A tryptophan sits in a hydrophobic patch between strands and helices of the target, a bacterial type IV Mrr restriction endonuclease domain-containing protein. A 71-residue minibinder lays a helix across this patch and pairs a strand with a neighbouring target strand. All structures and outcomes here are computer predictions, not measurements.

Target: MGFEPPRLCVQVKSGNDPVDVKVLRELQGVMKNFGAESGLLVSWGGFKPTVISEGRRLFFEIRLWDSGNLIEAVLNHYDELPAELQAELPLKRVWALVLQE

Starting binder: EIDSVIVVVPLPKPPTELTFVIAALHALRELRRLRRSPPKNVEGVERIVVVDEDGKVLAEYDLAALYRKLQ

Structure prediction before any mutation:
């Protein structure tokens, strides 16, 4: 009855192709296998329209972030990040290069 | 071939945006690392799942069990 904490599953996909519904369904399967009540799918290539529609229905289960969503969230919380992550990811310089592309 | 990484995090509290960001950054870091070497311990992450471009699971690493044995 709640002897184990719930899990969170976060998937990061850095390719440029938009995520298909198959990827979303596979993540749901992984969440079920590991007892996750919440999930996040991050995709640099964004999401196909059908995935976005499914994401709205599944919001309380799985959130969808594109690169812009991730960048904004990182910037909002950068000072709260573990020092290891701050030091290993020179995110400010990387963000500038990506935006000027 | 490795396309993406899923990190599995135990959560004694409801996730916040910070929780999502930390886990996402760990997943990104491990995606870059796993093409070169097996994962090392990652604080706050109990499991790493490696997937291909179709979402099929290629490998799983149970980091929580590894940590308990090493301590």
């Amino acid at each position: 009855m709640g002897f184990e904490p719930p899990r969170l599953c976060v998937q990061v996909k850095s390719g440029n192709d938009p995520v298909d519904v198959k990827v979303l369904r596979e993540l749901q399967g992984v969440m079920k296998n590991f007892g996750a009540e919440s999930g996040l799918l991050v995709s640099w290539g964004g999401f196909k329209p059908t995935v976005i529609s499914e994401g709205r229905r599944l919001f309380f289960e799985i959130r969808l972030w594109d690169s812009g969503n991730l960048i904004e969230a990182v910037l909002n919380h950068y000072d709260e990040l573990p020092a290891e992550l701050q030091a290993e990811l020179p995110l400010k310089r990387v963000w500038a290069l990506v935006l000027q592309e | 071939e490795i396309d993406s990484v899923i990190v599995v995090v135990p959560l004694p509290k409801p996730p916040t945006e910070l929780t999502f960001v930390i886990a996402a950054l760990h997943a990104l870091r491990e995606l870059r690392r796993l093409r070169r070497s097996p994962p090392k311990n990652v604080e706050g992450v109990e499991r790493i799942v490696v997937v291909d471009e179709d979402g099929k699971v290629l490998a799983e690493y149970d980091l929580a069990a590894l940590y308990r044995k090493l301590q």

Every change is to the binder, and the starting design is the initial running best.

## Variant 1

How does L25N+A27P affect predicted recognition of the target? Recognition suffers greatly, and no reliable complex emerges. In the binder's first helix, Leu25 rests against target Val74, Leu81, Leu85 and Leu89, and Ala27 against target Val12. Asparagine is polar for such greasy surroundings and proline disrupts helices, so either could be responsible.

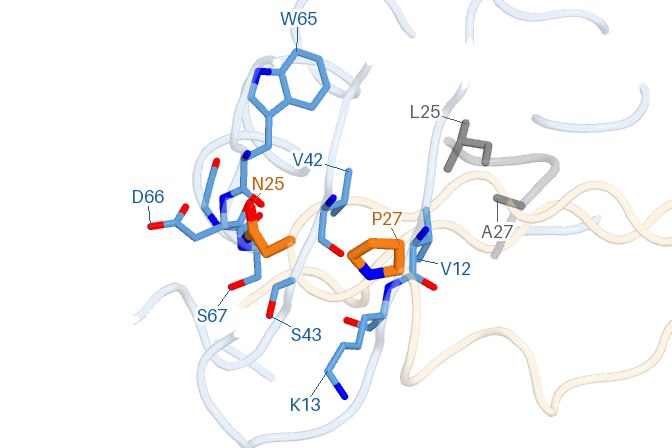
L25N+A27P is overlaid on the earlier pose near target Val12, Val42 and Trp65, with old side chains gray, new ones orange and target residues blue. In every panel, a dashed line is a polar contact in that particular model; a bond that most other predictions lack is treated as absent in the text.

## Variant 2

What would you expect A24V+L31S to do to binding? Probably weaken it. Both positions lie in the first helix. Val24 presses on target Val10, Leu40, Val42, Trp65 and Leu70, where alanine only grazes the surface, while Ser31 loses leucine's faint contact. Binder Leu25 also leaves target Val74, so valine may crowd the helix out of position.

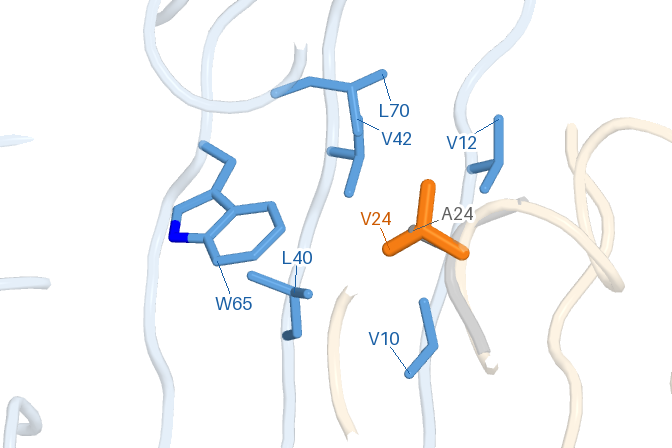
A24V is shown with target Val10, Leu40, Val42 and Trp65.

## Variant 3

Relative to the running best, is L18F+L31P predicted to bind more tightly or more loosely? Far more loosely, with no dependable pose. Binder Leu18 lies against target His77 and Glu80, where phenylalanine may be too bulky. Proline at 31 could equally be to blame by distorting the same helix.

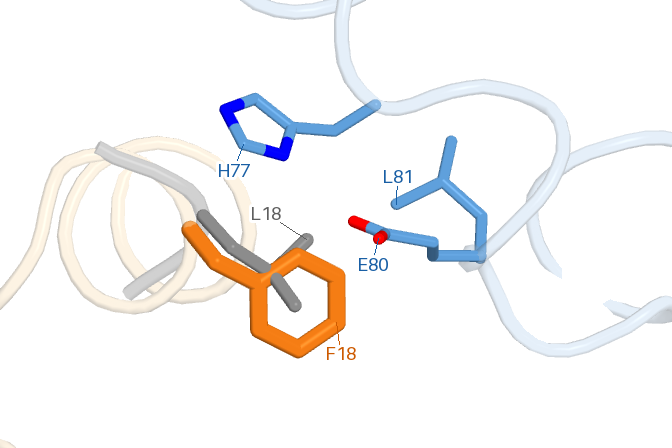
L18F is shown with target His77, Glu80 and Leu81.

## Variant 4

What effect does T19D+R47A have on modelled recognition? It looks essentially the same. Helix position 19 only brushes target Leu8 with either side chain. On the binder's second strand, Ala47 touches target Phe34 as arginine does, suggesting that the long, charged side chain is dispensable. The running best stands.

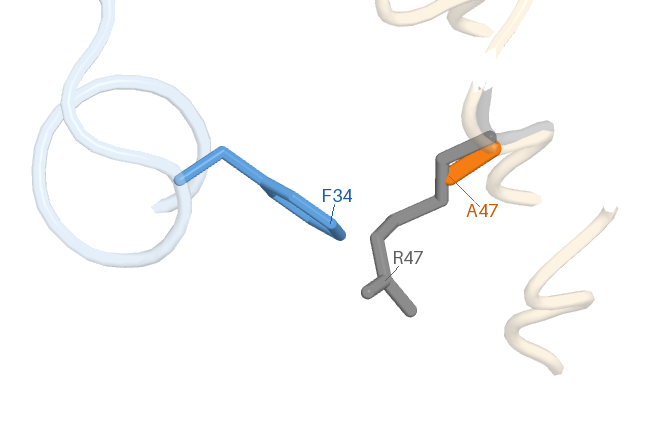
R47A is shown with target Phe34.

## Variant 5

What should V5R+F20M do to binding strength? Probably weaken it sharply; the model finds no convincing complex. Binder Val5 pairs its backbone with target Val12, and Phe20 lies on target Leu8, Leu40, Arg63 and Trp65. Arginine may unsettle the strand, or methionine may cover the patch less well than a ring.

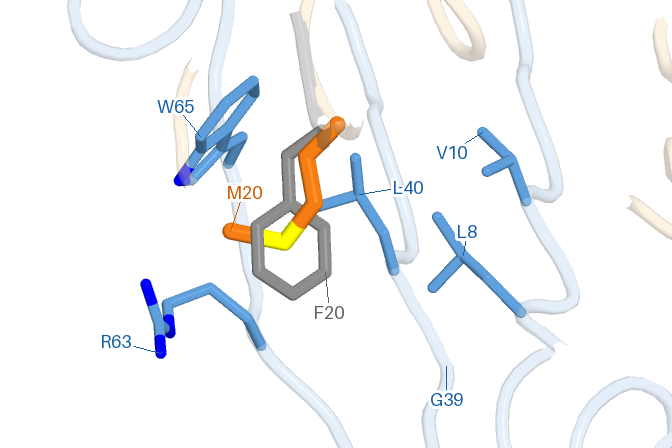
F20M is shown with target Leu8, Leu40, Arg63 and Trp65.

## Variant 6

Is E17K+L31V a tighter or a looser binder in the model? Neither, so it is set aside. Lys17, early in the helix, keeps glutamate's packing on target Trp65 and His77 but loses the Ala73 contact and the His77 hydrogen bond. Negative charge seems optional here. Val31, like leucine, only skims target Val12 and Ser14.

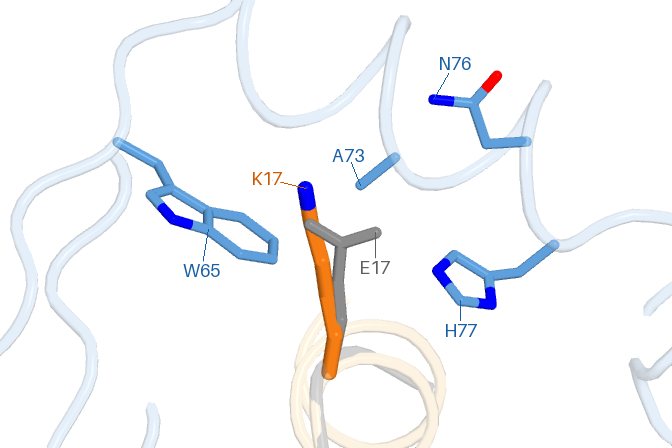
E17K is shown with target Trp65, Ala73 and His77.

## Variant 7

How is predicted recognition affected by V5I+E46D? Hardly at all, and neither change is kept. Ile5, another branched residue suited to strands, preserves the backbone bond to target Val12. On the second strand, Asp46 loses glutamate's salt bridge to target Arg7 and sits near the like-charged target Glu26. New hydrogen bonds from binder Asp3 and Ser4 may compensate.

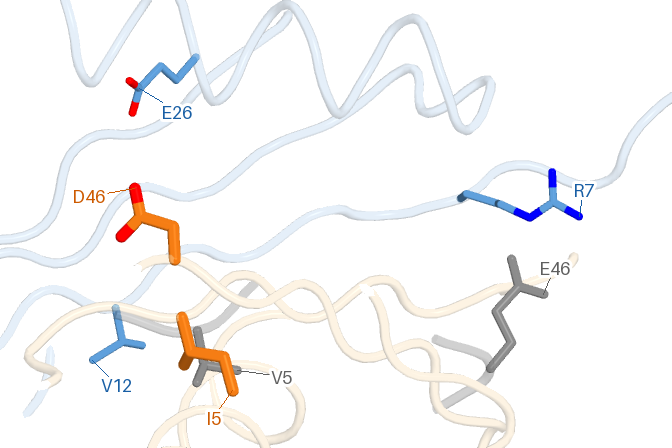
V5I+E46D is shown with target Arg7, Val12 and Glu26.

## Variant 8

What, if anything, would you expect of E17A+A27I? Probably much weaker binding, with no trustworthy pose. Alanine lacks the reach that lets glutamate or lysine at 17 lie along target Trp65 and His77. Isoleucine may also be too large where binder Ala27 meets target Val12.

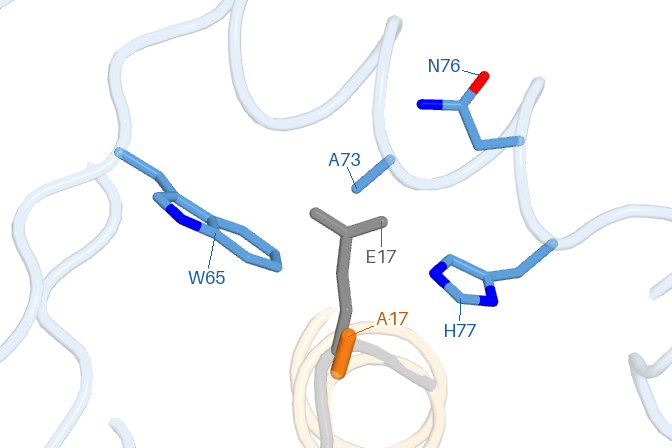
E17A is shown with target Trp65, Ala73 and His77.

## Variant 9

Does V5I+P12I make a tighter or a looser predicted binder? Neither; the running best remains. Ile5 again holds the backbone pairing with target Val12. Binder position 12, in the loop after the first strand, makes no lasting contact as proline or isoleucine, so the extra hydrophobic bulk seems to go unused.

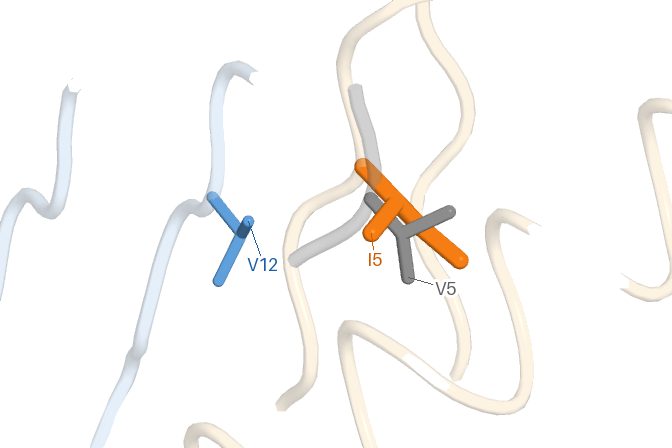
V5I is shown with target Val12.

## Variant 10

What does V9P+A24R mean for computed recognition? It suffers badly, and the pose becomes uncertain. Binder Val9 pairs with the backbone of target Leu8, and proline has no amide hydrogen to offer a sheet. Arginine at 24 would also push a large, charged group toward the hydrophobic patch. Either could suffice.

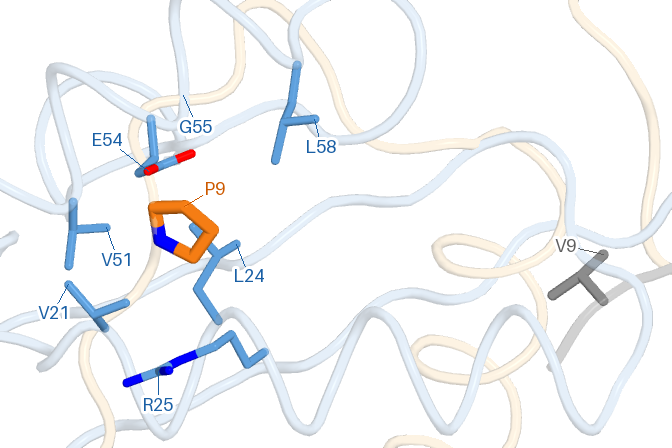
V9P is overlaid on the earlier pose, with target Val21, Leu24, Arg25 and Val51 drawn.

## Variant 11

What is P10Q+F20R likely to do to binding? Probably strengthen it, making this the running best. At the end of the first strand, Gln10 settles against target Pro5, whereas proline barely reaches target Pro6 and Arg7. Arg20 keeps phenylalanine's contacts with target Arg63 and Trp65 but gives up Leu8 and Leu40, and brings two positive charges close. Binder Asp3 and Ser4 gain hydrogen bonds to the target backbone, so better strand pairing may contribute, though neither change is tested alone.

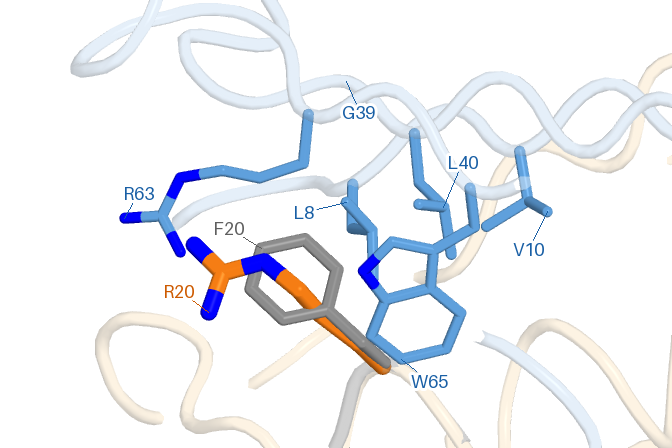
F20R is shown with target Leu8, Leu40, Arg63 and Trp65.

## Variant 12

Against the new running best, is I6M+L18V tighter or looser? Neither; predicted affinity is about level, and the pair is dropped. On the strand, Met6 adds target Leu27 to isoleucine's contacts with Gln11 and Val30. Val18 retains leucine's contacts with target His77 and Glu80, though binder Glu17 loses its His77 hydrogen bond. Both positions seem to accept other aliphatic side chains.

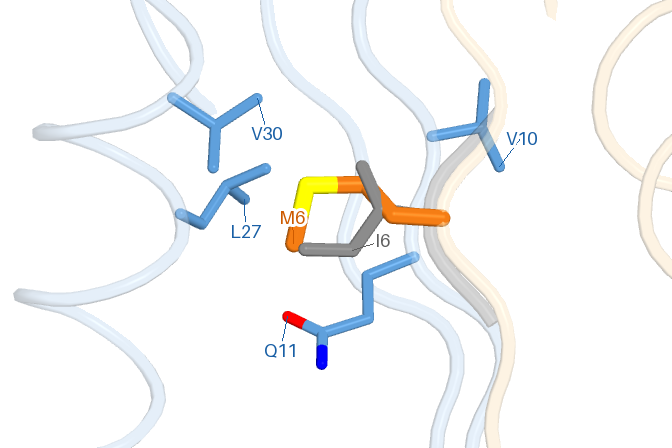
I6M is shown with target Gln11, Leu27 and Val30.

## Variant 13

How does D3K+R20M alter modelled recognition? Recognition suffers. Lys3, in the opening loop, keeps aspartate's backbone bonds to target Ser14, although it brings positive charge near target Lys13. Met20 only grazes target Arg63 and Trp65, against which arginine packs. Both variants with Met20 fare poorly, which suggests a poor fit, but each carries a second change.

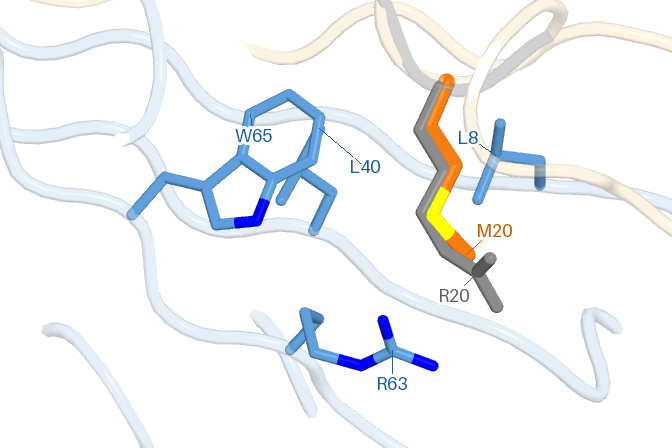
R20M is shown with target Leu40, Arg63 and Trp65.

## Variant 14

What would you expect P12K+Y67L to do to affinity? Probably raise it, and both changes carry forward. Lys12 only brushes target Pro6, as proline does, and position 67 in the second helix has no stable target contact before or after. Nearby, binder Val8 and Leu11 gain packing on target Arg7 and Pro6, but other contacts vanish, so the gain has no clear explanation.

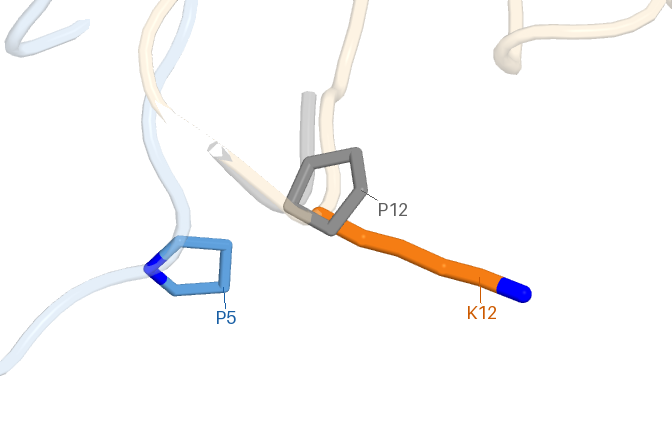
P12K is shown with target Pro5.

## Variant 15

Is A23N+E46T predicted to be tighter or looser than the running best? Tighter, and it takes over. In the first helix, Asn23 packs against target Val10, which alanine scarcely reaches. By now binder Glu46 sits near target Glu26; neutral Thr46 removes that like-charge pairing and lightly touches target Gln11. Binder Asp3 also gains a salt bridge to target Lys13. Closer packing, less repulsion or both may explain the improvement.

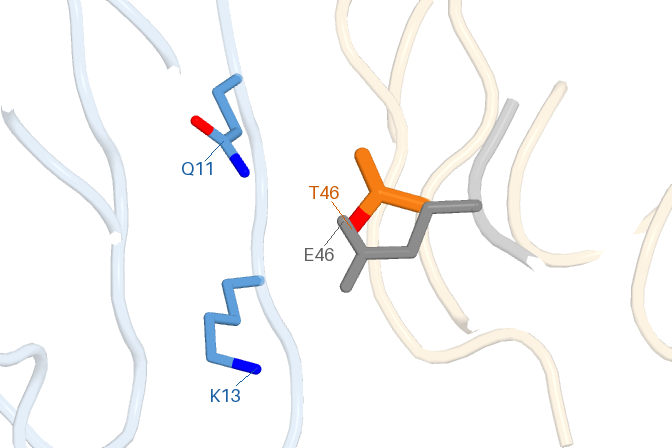
E46T is shown with target Gln11 and Lys13.

## Variant 16

What happens to predicted recognition with S4P+Q10V? It suffers greatly. Pro4 touches target Gln11 and Lys13 but loses serine's hydrogen bonds to Gln11 and the Val12 backbone. Val10 cannot replace glutamine's hydrogen bonds, which in the running best reach target Arg7 and the backbone of Pro5 and Pro6. Binder Asp3 also lets go of target Ser14. The strand seems to loosen at both ends.

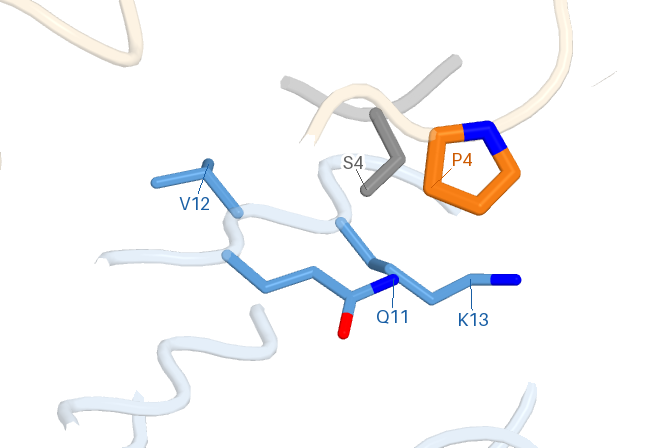
S4P is shown with target Gln11, Val12 and Lys13.

## What the target wants

The best design overall is variant 15, carrying P10Q+P12K+F20R+A23N+E46T+Y67L. It is predicted to bind far better than the start, with a confidently modelled interface.

Final binder: EIDSVIVVVQLKKPPTELTRVINALHALRELRRLRRSPPKNVEGVTRIVVVDEDGKVLAEYDLAALLRKLQ

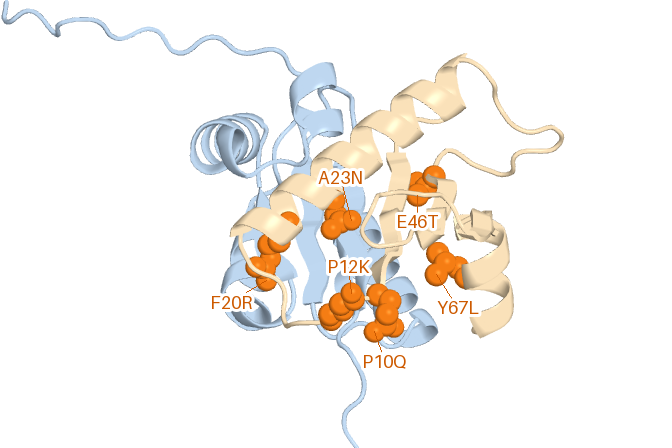
The final complex shows the target in pale blue, the binder in pale orange and side chains that differ from the start as orange spheres.

The predictions favor an unbroken binder strand, with positions 5, 7, 9 and 11 pairing with the backbone of target Val12, Val10, Leu8 and Pro6. Polar side chains appear to secure its ends: Asp3 and Ser4 by target Lys13 and Gln11, and Gln10 by target Pro5 to Arg7. Binder position 6 suits isoleucine or methionine against target Val30, while hydrophobic Val8, Ile48, Val50, Tyr61 and Leu66 surround target Phe34.

Along the first helix, they favor long side chains at 17 and 20 against target Trp65, aliphatic ones at 18, 21, 22, 25 and 28, and alanine at 24 and 27. Asn23 meets target Val10, and Arg29 bridges to target Glu84 and Glu88. The best design keeps position 46 neutral.

Since changes come in pairs, the warnings are inferences: avoid new prolines in the pairing strand or first helix, bulk at 24 and 27, a polar residue at 25, methionine at 20, and loss of the hydrogen bonds at 4 and 10.